# Designing a minibinder against dihydroneopterin aldolase from Nostocales

Target sequence: MLDFGIVSFLPNIIIFSNFTKEYLQETKSQPKVEINAELREMTEDFDFQLENYTIFHHGFTHNININVQYQYVKGIENGQYPDFLKLEQDIKQFLVNYPNETDFWEIINKELAKMLLVKYPQLSSITLKIHVQPDVKVTRPRSSTVTLTRYQQ

Starting binder sequence: MEELEQLLEELEEQREDLEALLELVDLVDQIRSRLERARESRSPAVSRRLTALYQRYSKFTDSVDVDELKEQIRQNRRAIRQVRRMIRASQ

Computed backbone of the complex, before any changes:
Amino acid sequence: MLDFGIVSFLPNIIIFSNFTKEYLQETKSQPKVEINAELREMTEDFDFQLENYTIFHHGFTHNININVQYQYVKGIENGQYPDFLKLEQDIKQFLVNYPNETDFWEIINKELAKMLLVKYPQLSSITLKIHVQPDVKVTRPRSSTVTLTRYQQ
Amino acid sequence: MEELEQLLEELEEQREDLEALLELVDLVDQIRSRLERARESRSPAVSRRLTALYQRYSKFTDSVDVDELKEQIRQNRRAIRQVRRMIRASQ
């Protein structure tokens, strides 16, 4: 018995009085299987709107709204979720720096969607809808909607 | 000798239980984080599914101090190694 000094450490090893055997049995495999199956099967998305953004294009200032919706790749982990405020900032920077003053709104929209999908590999798809408010040249509101899906890049 | 082997079995069972609890804690925390993101979205359908999942499983994790749990796992692993060494030394 003197060779079994480790027996004196049993109280120090079994420190889960906050974790009864009843609790531990409830944490066995069933909850984890159910949670993982739900998370793996879930199609998650996010939706936000950039409102009342002003942009110079076609020789004058336009007021636009942009609806942004995106889906995550399946199996996305907590650390991979993008900050939607950074996406908003990227959109603003892209539009401010857009070089071709003569491109139609749908071309601008398509290039914006491409940039975002390249920059954010954790997205499986993105849908952008640019709403252009009436102005002195075109008195009707108009919009462009683009959906890009990461498929065979 | 056989007392050491019985102790090892008990320590390994404890290890499995503690690690299972830590996995559940991590999964419930993942659900909570996804809920926080979903609430900022204009499309709340995913939020309702996540809320139901969280409500079902958060009861297992509400009282768990994660740092304490991790320390217990570390102590358990050290104890397992020590007992295995004692068993080998007694061959």
């Amino acid at each position: 018995m003197l060779d079994f000094g480790i027996v004196s450490f049993l109280p120090n090893i079994i420190i889960f009085s906050n974790f009864t055997k009843e609790y531990l049995q409830e944490t066995k495999s069933q909850p984890k299987v159910e949670i993982n199956a739900e998370l793996r099967e879930m199609t998650e998305d996010f939706d936000f709107q950039l409102e009342n953004y002003t942009i110079f294009h076609h020789g004058f200032t336009h007021n636009i709204n942009i609806n942004v919706q995106y889906q995550y790749v399946k199996g996305i982990e907590n650390g991979q979720y993008p900050d939607f405020l950074k996406l908003e900032q990227d959109i603003k920077q892209f539009l401010v720096n857009y070089p071709n003053e003569t491109d139609f709104w749908e071309i601008i929209n398509k290039e914006l969607a491409k940039m975002l999908l390249v920059k954010y590999p954790q997205l499986s798809s993105i849908t952008l809808k640019i709403h252009v408010q009436p102005d002195v040249k075109v008195t009707r509101p108009r919009s462009s909607t683009v959906t890009l899906t990461r498929y065979q890049q | 000798m056989e007392e050491l082997e019985q102790l090892l079995e008990e320590l390994e069972e404890q290890r499995e239980d503690l690690e299972a609890l830590l996995e559940l804690v991590d999964l419930v925390d993942q659900i909570r984080s996804r809920l926080e993101r979903a609430r900022e979205s204009r499309s709340p359908a995913v939020s309702r599914r996540l809320t139901a999942l969280y409500q079902r499983y958060s009861k297992f994790t509400d009282s768990v101090d994660v740092d304490e749990l991790k320390e217990q796992i570390r102590q358990n692993r050290r104890a397992i190694r020590q007992v295995r060494r004692m068993i080998r030394a007694s061959q």

All structures and outcomes here are computed predictions, and none has been confirmed by experiment.

## The second helix and the target's strand

Step 1, V46T, is predicted to bind better than the starting design. Binder Val46, in helix 2, makes no lasting contact. Threonine is about the same size but has a hydroxyl, and it hydrogen-bonds to both the backbone and side chain of target Asp45 while resting against Glu44. These new bonds probably explain the gain, and the variant becomes the incumbent.

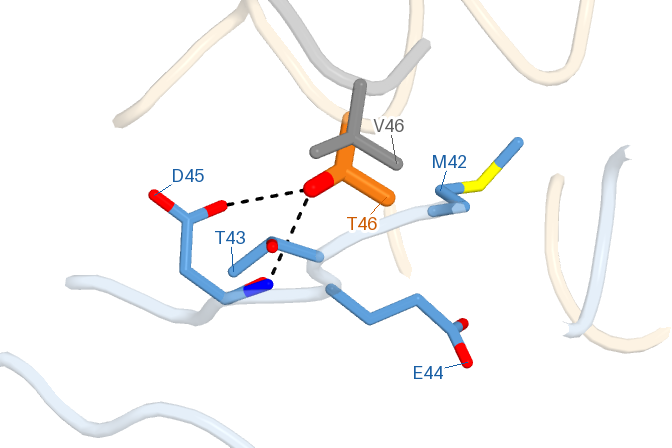
V46T beside target Met42, Thr43, Glu44 and Asp45, with the old side chain gray, the new one orange and target residues blue. In every panel, a dashed line is a polar contact in that particular model; some don't hold up in repeat predictions, and the text doesn't count them.

## Along the first and third helices

Step 2 combines D17W, E40Q and A79S, and scores level with the incumbent, which stays. In binder helix 1, Trp17 gives up the aspartate's salt bridge to target Lys28 and lies against Phe16 and Lys21, while Gln40 keeps the glutamate's contacts with target Phe46 and Phe84. In helix 3, Ser79 trades contact with target Ile13 for a hydrogen bond to the Phe9 backbone. The pose shifts, and gains may offset losses.

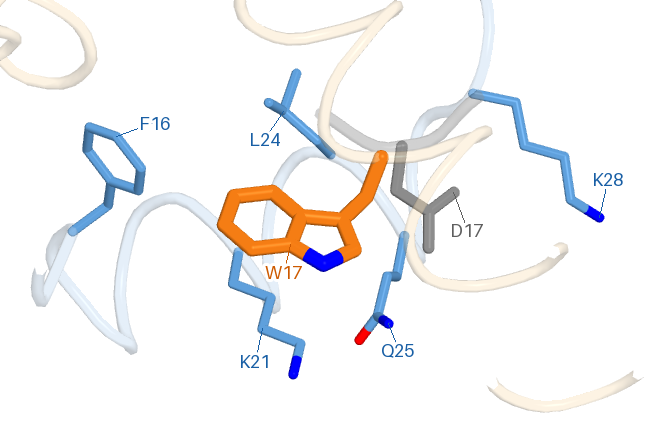
D17W with target Phe16, Lys21, Leu24, Gln25 and Lys28.

With E3N, R37W and Q72F in step 3, computed binding drops sharply. The model cannot place this binder reliably. Beforehand, binder Glu3 has no stable partner, Arg37 leans on target Tyr81, and Gln72 grazes the target from Phe16 to Phe19. The new aromatic rings may be hard to accommodate, but no single substitution can be blamed.

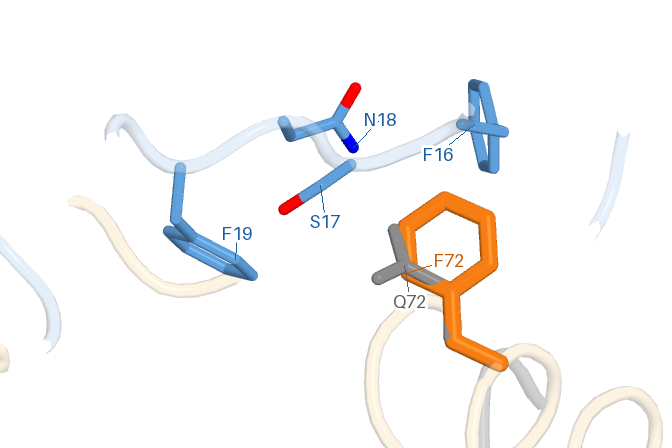
Q72F, laid onto the earlier pose, near target Phe16, Ser17, Asn18 and Phe19.

Step 4, L11I with R34Y, ranks far worse. No dependable binding mode emerges. Binder Leu11 only brushes target Ile13, whereas Arg34, in helix 1, forms a salt bridge with target Glu44, hydrogen-bonds to Tyr81 and the Ile76 backbone, and touches Leu39. Tyrosine cannot supply that charge, making it the likelier culprit.

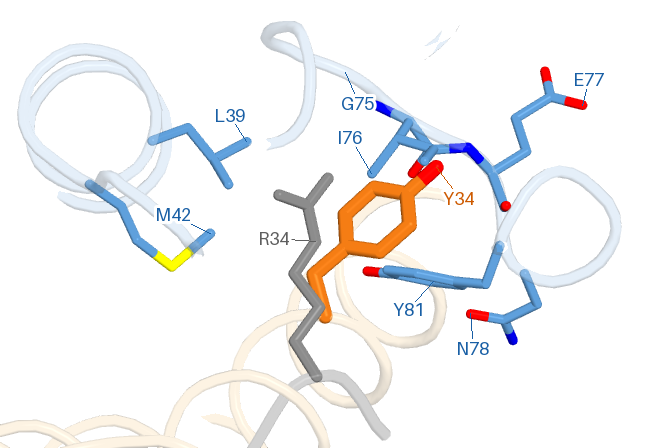
R34Y among target Leu39, Met42, Ile76, Asn78 and Tyr81.

Step 5 makes Q14N alone and is predicted to be strongly deleterious. Binder Gln14 reaches from helix 1 to hydrogen-bond with the backbone of target Phe16. Asparagine has the same amide on a chain one carbon shorter, and it only skims target Ile13. The pose shifts too, suggesting that glutamine's reach helps position this end of the helix.

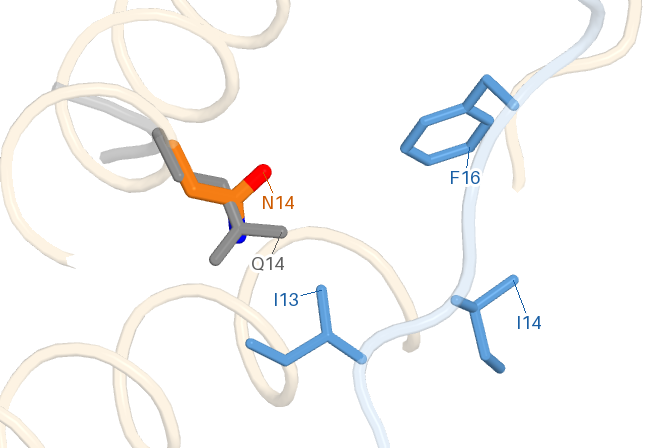
Q14N near target Ile13, Ile14 and Phe16.

## Facing the target's helices

In step 6, E23K with Y57Q scores far below the incumbent. Binder Glu23 loses its salt bridge to target Lys32, and the like-charged lysine makes only a glancing contact with Asn36. Binder Tyr57, in helix 2, covers target Pro31, Glu34 and Ile35 and hydrogen-bonds to Glu34; glutamine retains only Ile35. Either loss could matter.

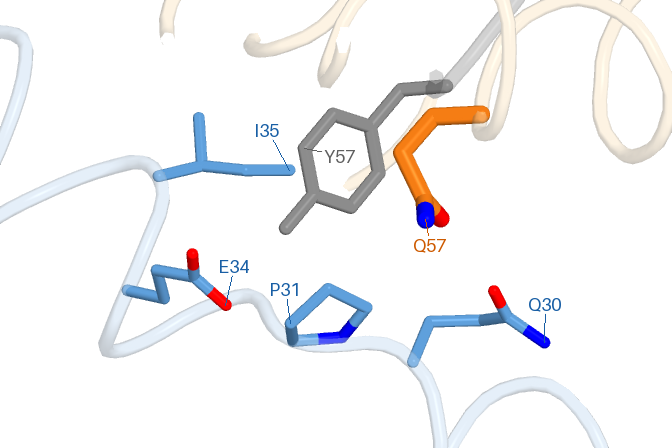
Y57Q against target Gln30, Pro31, Glu34 and Ile35.

Step 7 takes D17W by itself, and computed binding is essentially unchanged. Binder Asp17's salt bridge to target Lys28 and its contact with Leu24 give way to tryptophan contacts with Ile13 and Lys21, in a shifted pose. The nonpolar surface gained seems roughly to pay for the lost charge pair, and the incumbent stands.

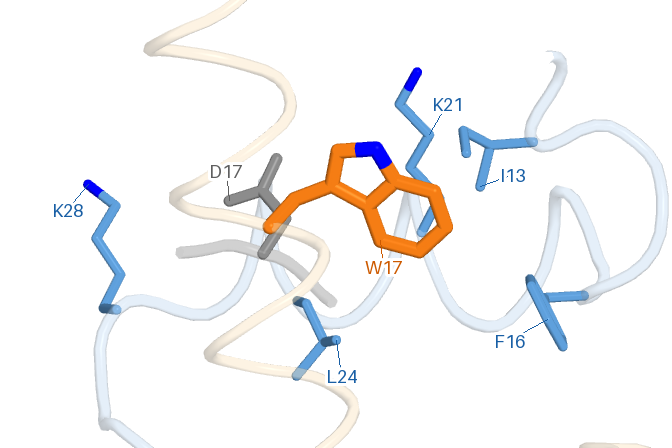
D17W with target Ile13, Phe16, Lys21, Leu24 and Lys28.

## Around target Glu44 and Tyr81

Step 8 brings L21I, R34F and E68Q, and is predicted to bind much worse. Its placement is too uncertain to read new contacts. In the incumbent, binder Leu21 nestles among target Phe19, Tyr23, Leu24 and Thr27, and Glu68 hydrogen-bonds to target Asn18. Phenylalanine can form none of binder Arg34's polar bonds, a plausible cause, though the other substitutions may contribute.

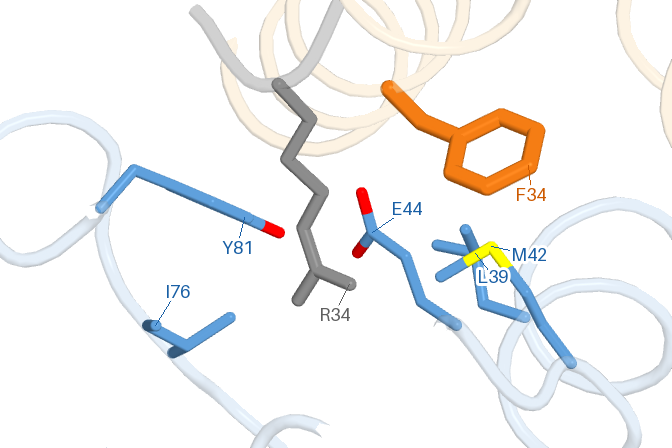
R34F among target Leu39, Met42, Glu44, Ile76 and Tyr81.

E3N, R34P and R49M, in step 9, also rank far worse. Again the predicted complex is unreliable. Proline removes binder Arg34's polar network and is likely to distort helix 1. Binder Arg49 had been touching target Met42 and Glu3 had no regular partner, but the individual effects cannot be separated.

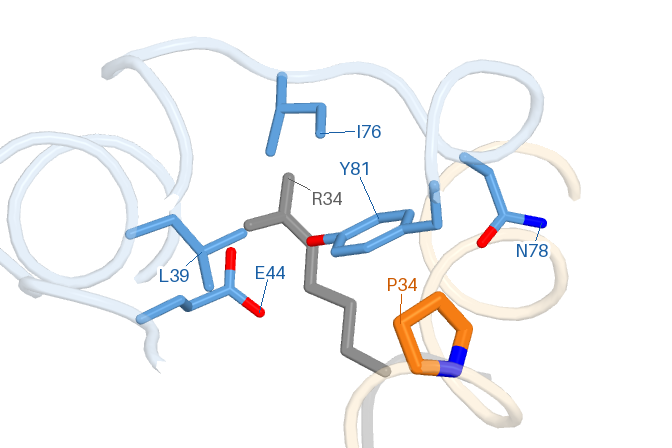
R34P, laid onto the earlier pose, near target Leu39, Glu44, Ile76, Asn78 and Tyr81.

## The patch at target Pro31

Step 10, Y57K, scores below the incumbent. Binder Lys57 keeps target Ile35 and finds a hydrogen bond to Gln30, but loses Pro31 and Glu34, forming no salt bridge with the latter despite its charge. Glutamine lost the same partners, so this patch appears to prefer tyrosine's broad ring and hydroxyl to a flexible polar chain.

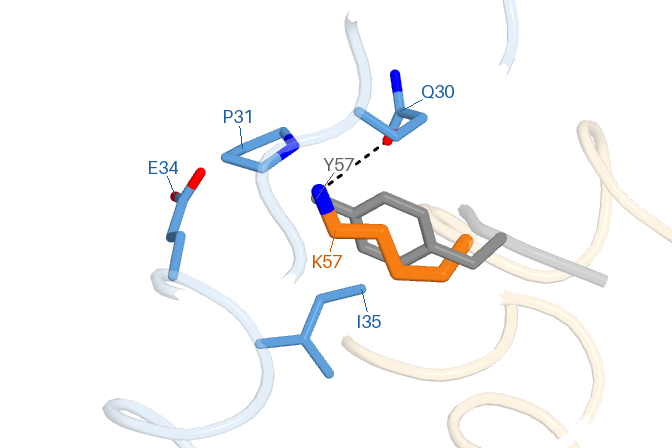
Y57K against target Gln30, Pro31, Glu34 and Ile35.

## The two ends of the interface

Step 11 pairs E40Q with A79S, and computed binding goes up. Binder Gln40 still lies against target Phe46 and Phe84, where a neutral amide may be more comfortable than a carboxylate. Binder Ser79 only grazes target Ile13 and Ile14, where alanine sat against Ile13. The contacts do not clearly explain the gain or assign it to either substitution. Both join Thr46 in the new incumbent.

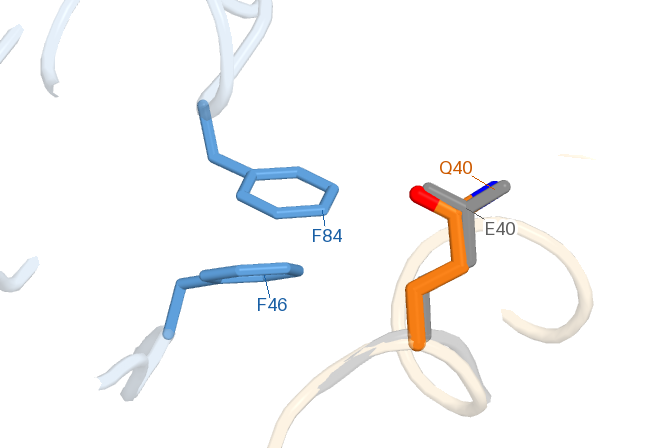
E40Q beside target Phe46 and Phe84.

S79L, in step 12, is predicted to be neutral. Although larger and more hydrophobic, binder Leu79 makes only a slight contact with target Ile14. There seems to be little for it to bury in this pose, and serine stays.

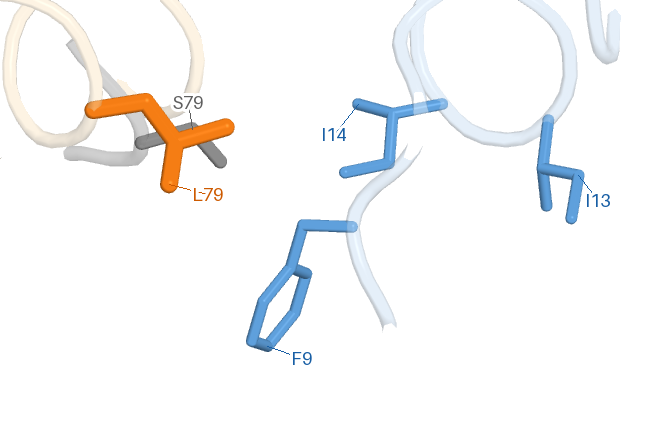
S79L near target Phe9, Ile13 and Ile14.

## The middle of the interface

Step 13 introduces E23D, I31V and L53A, and ranks far below the incumbent. The model finds no convincing arrangement. Each substitution shortens a binder side chain in contact: Glu23 pairs with target Lys32, Ile31 meets Ile35, and Leu53 meets Glu38 and Leu39. Together they probably leave the center underfilled and the salt bridge harder to make.

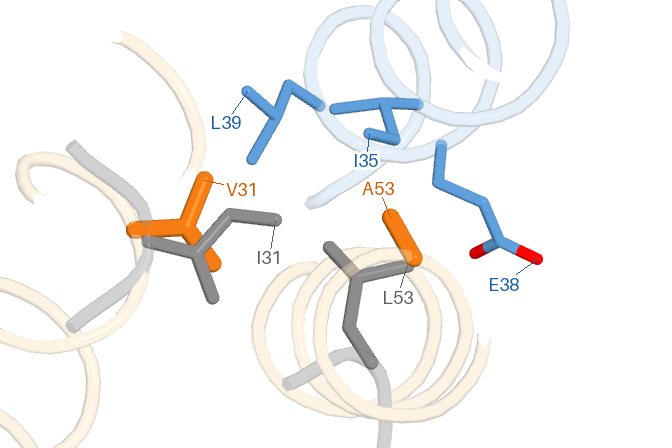
L53A and I31V, laid onto the earlier pose, facing target Ile35, Glu38 and Leu39.

With L24E in step 14, computed binding goes down. Binder Leu24, in helix 1, fits against target Thr27, Pro31 and Lys32. Glutamate keeps only faint contact with Thr27 and Pro31 and makes no salt bridge to Lys32. The site appears to value nonpolar bulk over charge.

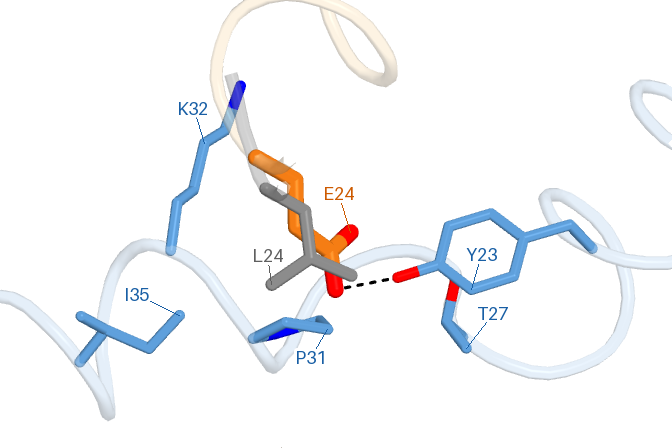
L24E among target Tyr23, Thr27, Pro31, Lys32 and Ile35.

Step 15, R56E, is predicted to bind worse. Binder Arg56, in helix 2, forms a salt bridge with target Glu38, whereas glutamate has no persistent partner. Reversing the charge removes the attraction and probably adds repulsion.

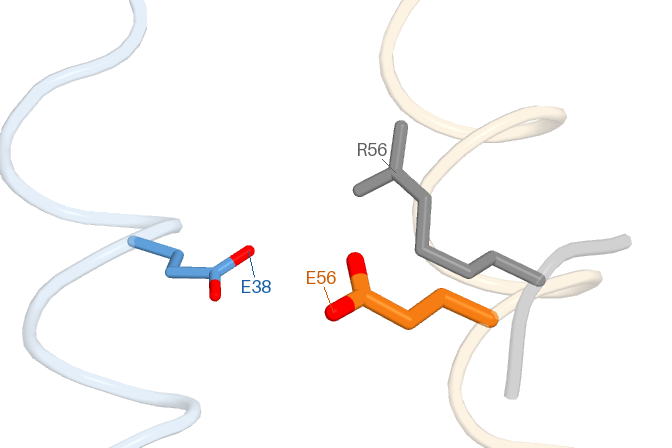
R56E near target Glu38, with the old binder laid onto the new pose.

## The first helix and its neighbors

Step 16 makes R34V alone and scores far below the incumbent. The binder no longer has a well-defined position on the target. Valine is too short and nonpolar to replace arginine's salt bridge to target Glu44 or its hydrogen bond to Tyr81. With this substitution isolated, binder Arg34 looks like an anchor, which fits the combinations that put tyrosine, phenylalanine or proline there.

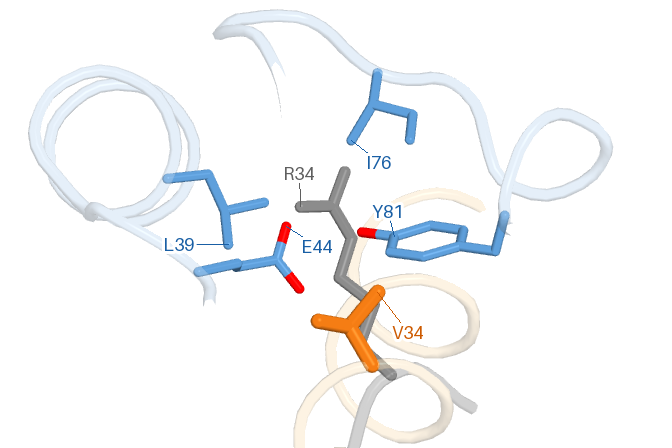
R34V, laid onto the earlier pose, near target Leu39, Glu44, Ile76 and Tyr81.

In step 17, L4Q, D17W and L53I together are predicted to be beneficial. Binder Gln4 drops leucine's marginal contact with target Leu10. Binder Trp17 again gives up the salt bridge to target Lys28, but now spreads across Ile13, Lys21, Leu24 and Gln25. Binder Ile53 keeps target Glu38 and exchanges Leu39 for Ile35. The pose shifts, bringing binder Leu21 and Phe60 to target Thr20. Since D17W alone was neutral in an earlier background, the credit belongs to the combination, which becomes the incumbent.

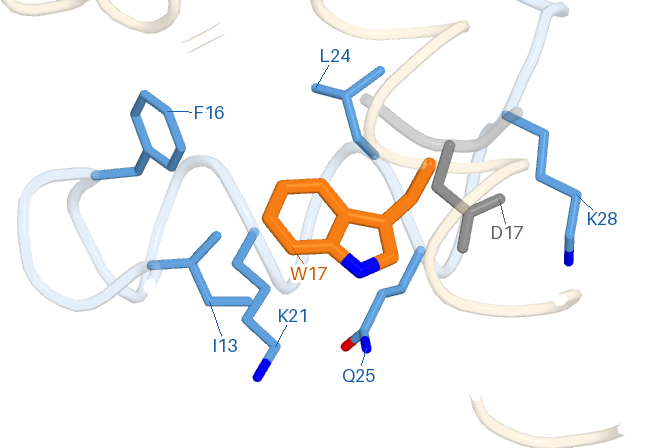
D17W with target Ile13, Phe16, Lys21, Leu24, Gln25 and Lys28.

Step 18, E16K with Q30F, ranks much worse. Binder Glu16 lightly touches target Lys28, and the lysine replacing it has no settled contact. Binder Phe30 reaches target Asn78, where glutamine had no partner. Farther along helix 1, binder Leu7, Gln14 and Trp17 lose target Leu10, Pro11 and Ile13, respectively. Charge repulsion or the new ring could be responsible.

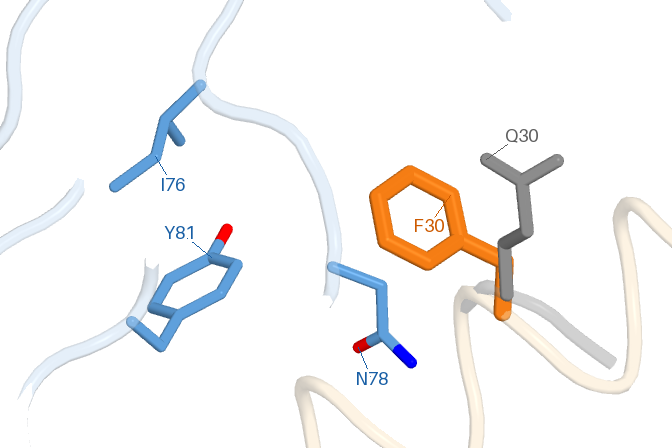
Q30F near target Ile76, Asn78 and Tyr81.

## What this target wants

The best design is that of step 17, carrying L4Q, D17W, E40Q, V46T, L53I and A79S. It is predicted to bind far better than the start, with a confidently modelled interface.

Final binder sequence: MEEQEQLLEELEEQREWLEALLELVDLVDQIRSRLERARQSRSPATSRRLTAIYQRYSKFTDSVDVDELKEQIRQNRRSIRQVRRMIRASQ

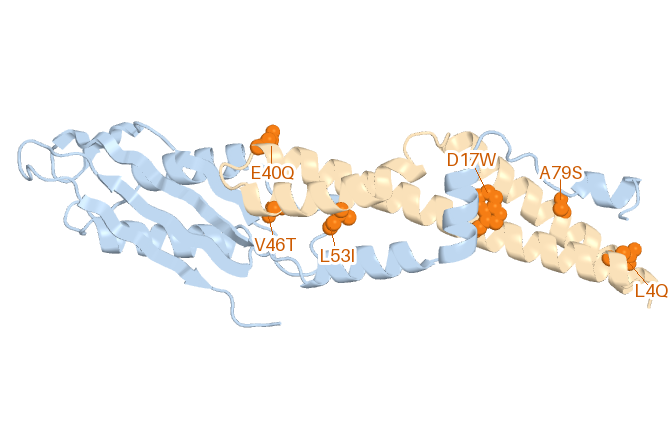
The final complex, with the target pale blue, the binder pale orange and side chains that differ from the start as orange spheres.

The predictions favor a binder with arginine at 34, reaching target Glu44 and Tyr81, and another at 56, paired with target Glu38. They favor tyrosine at binder position 57, over target Pro31, Glu34 and Ile35, and a small hydrogen-bonding side chain at 46, against target Asp45. Binder Gln14 and Leu24 both outperform their tested replacements, although in the final pose Gln14 has moved to target Pro11 and Leu24 has lost its earlier contacts.

The evidence is less direct for binder Glu23 opposite target Lys32, substantial aliphatic side chains at 31 and 53, and Trp17, Gln40 and Ser79, whose benefits appear only in combinations. Binder Arg42, bonded to target Asp47 and Gln49, and helix 3, lying against target Phe9 and Phe16, also carry the modelled interface, though most of these positions are untested.

The changes to avoid, by these predictions, are replacing binder Arg34, shortening Gln14, putting negative charge at 24 or 56, exchanging Tyr57 for a flexible polar residue, and trimming several central side chains at once.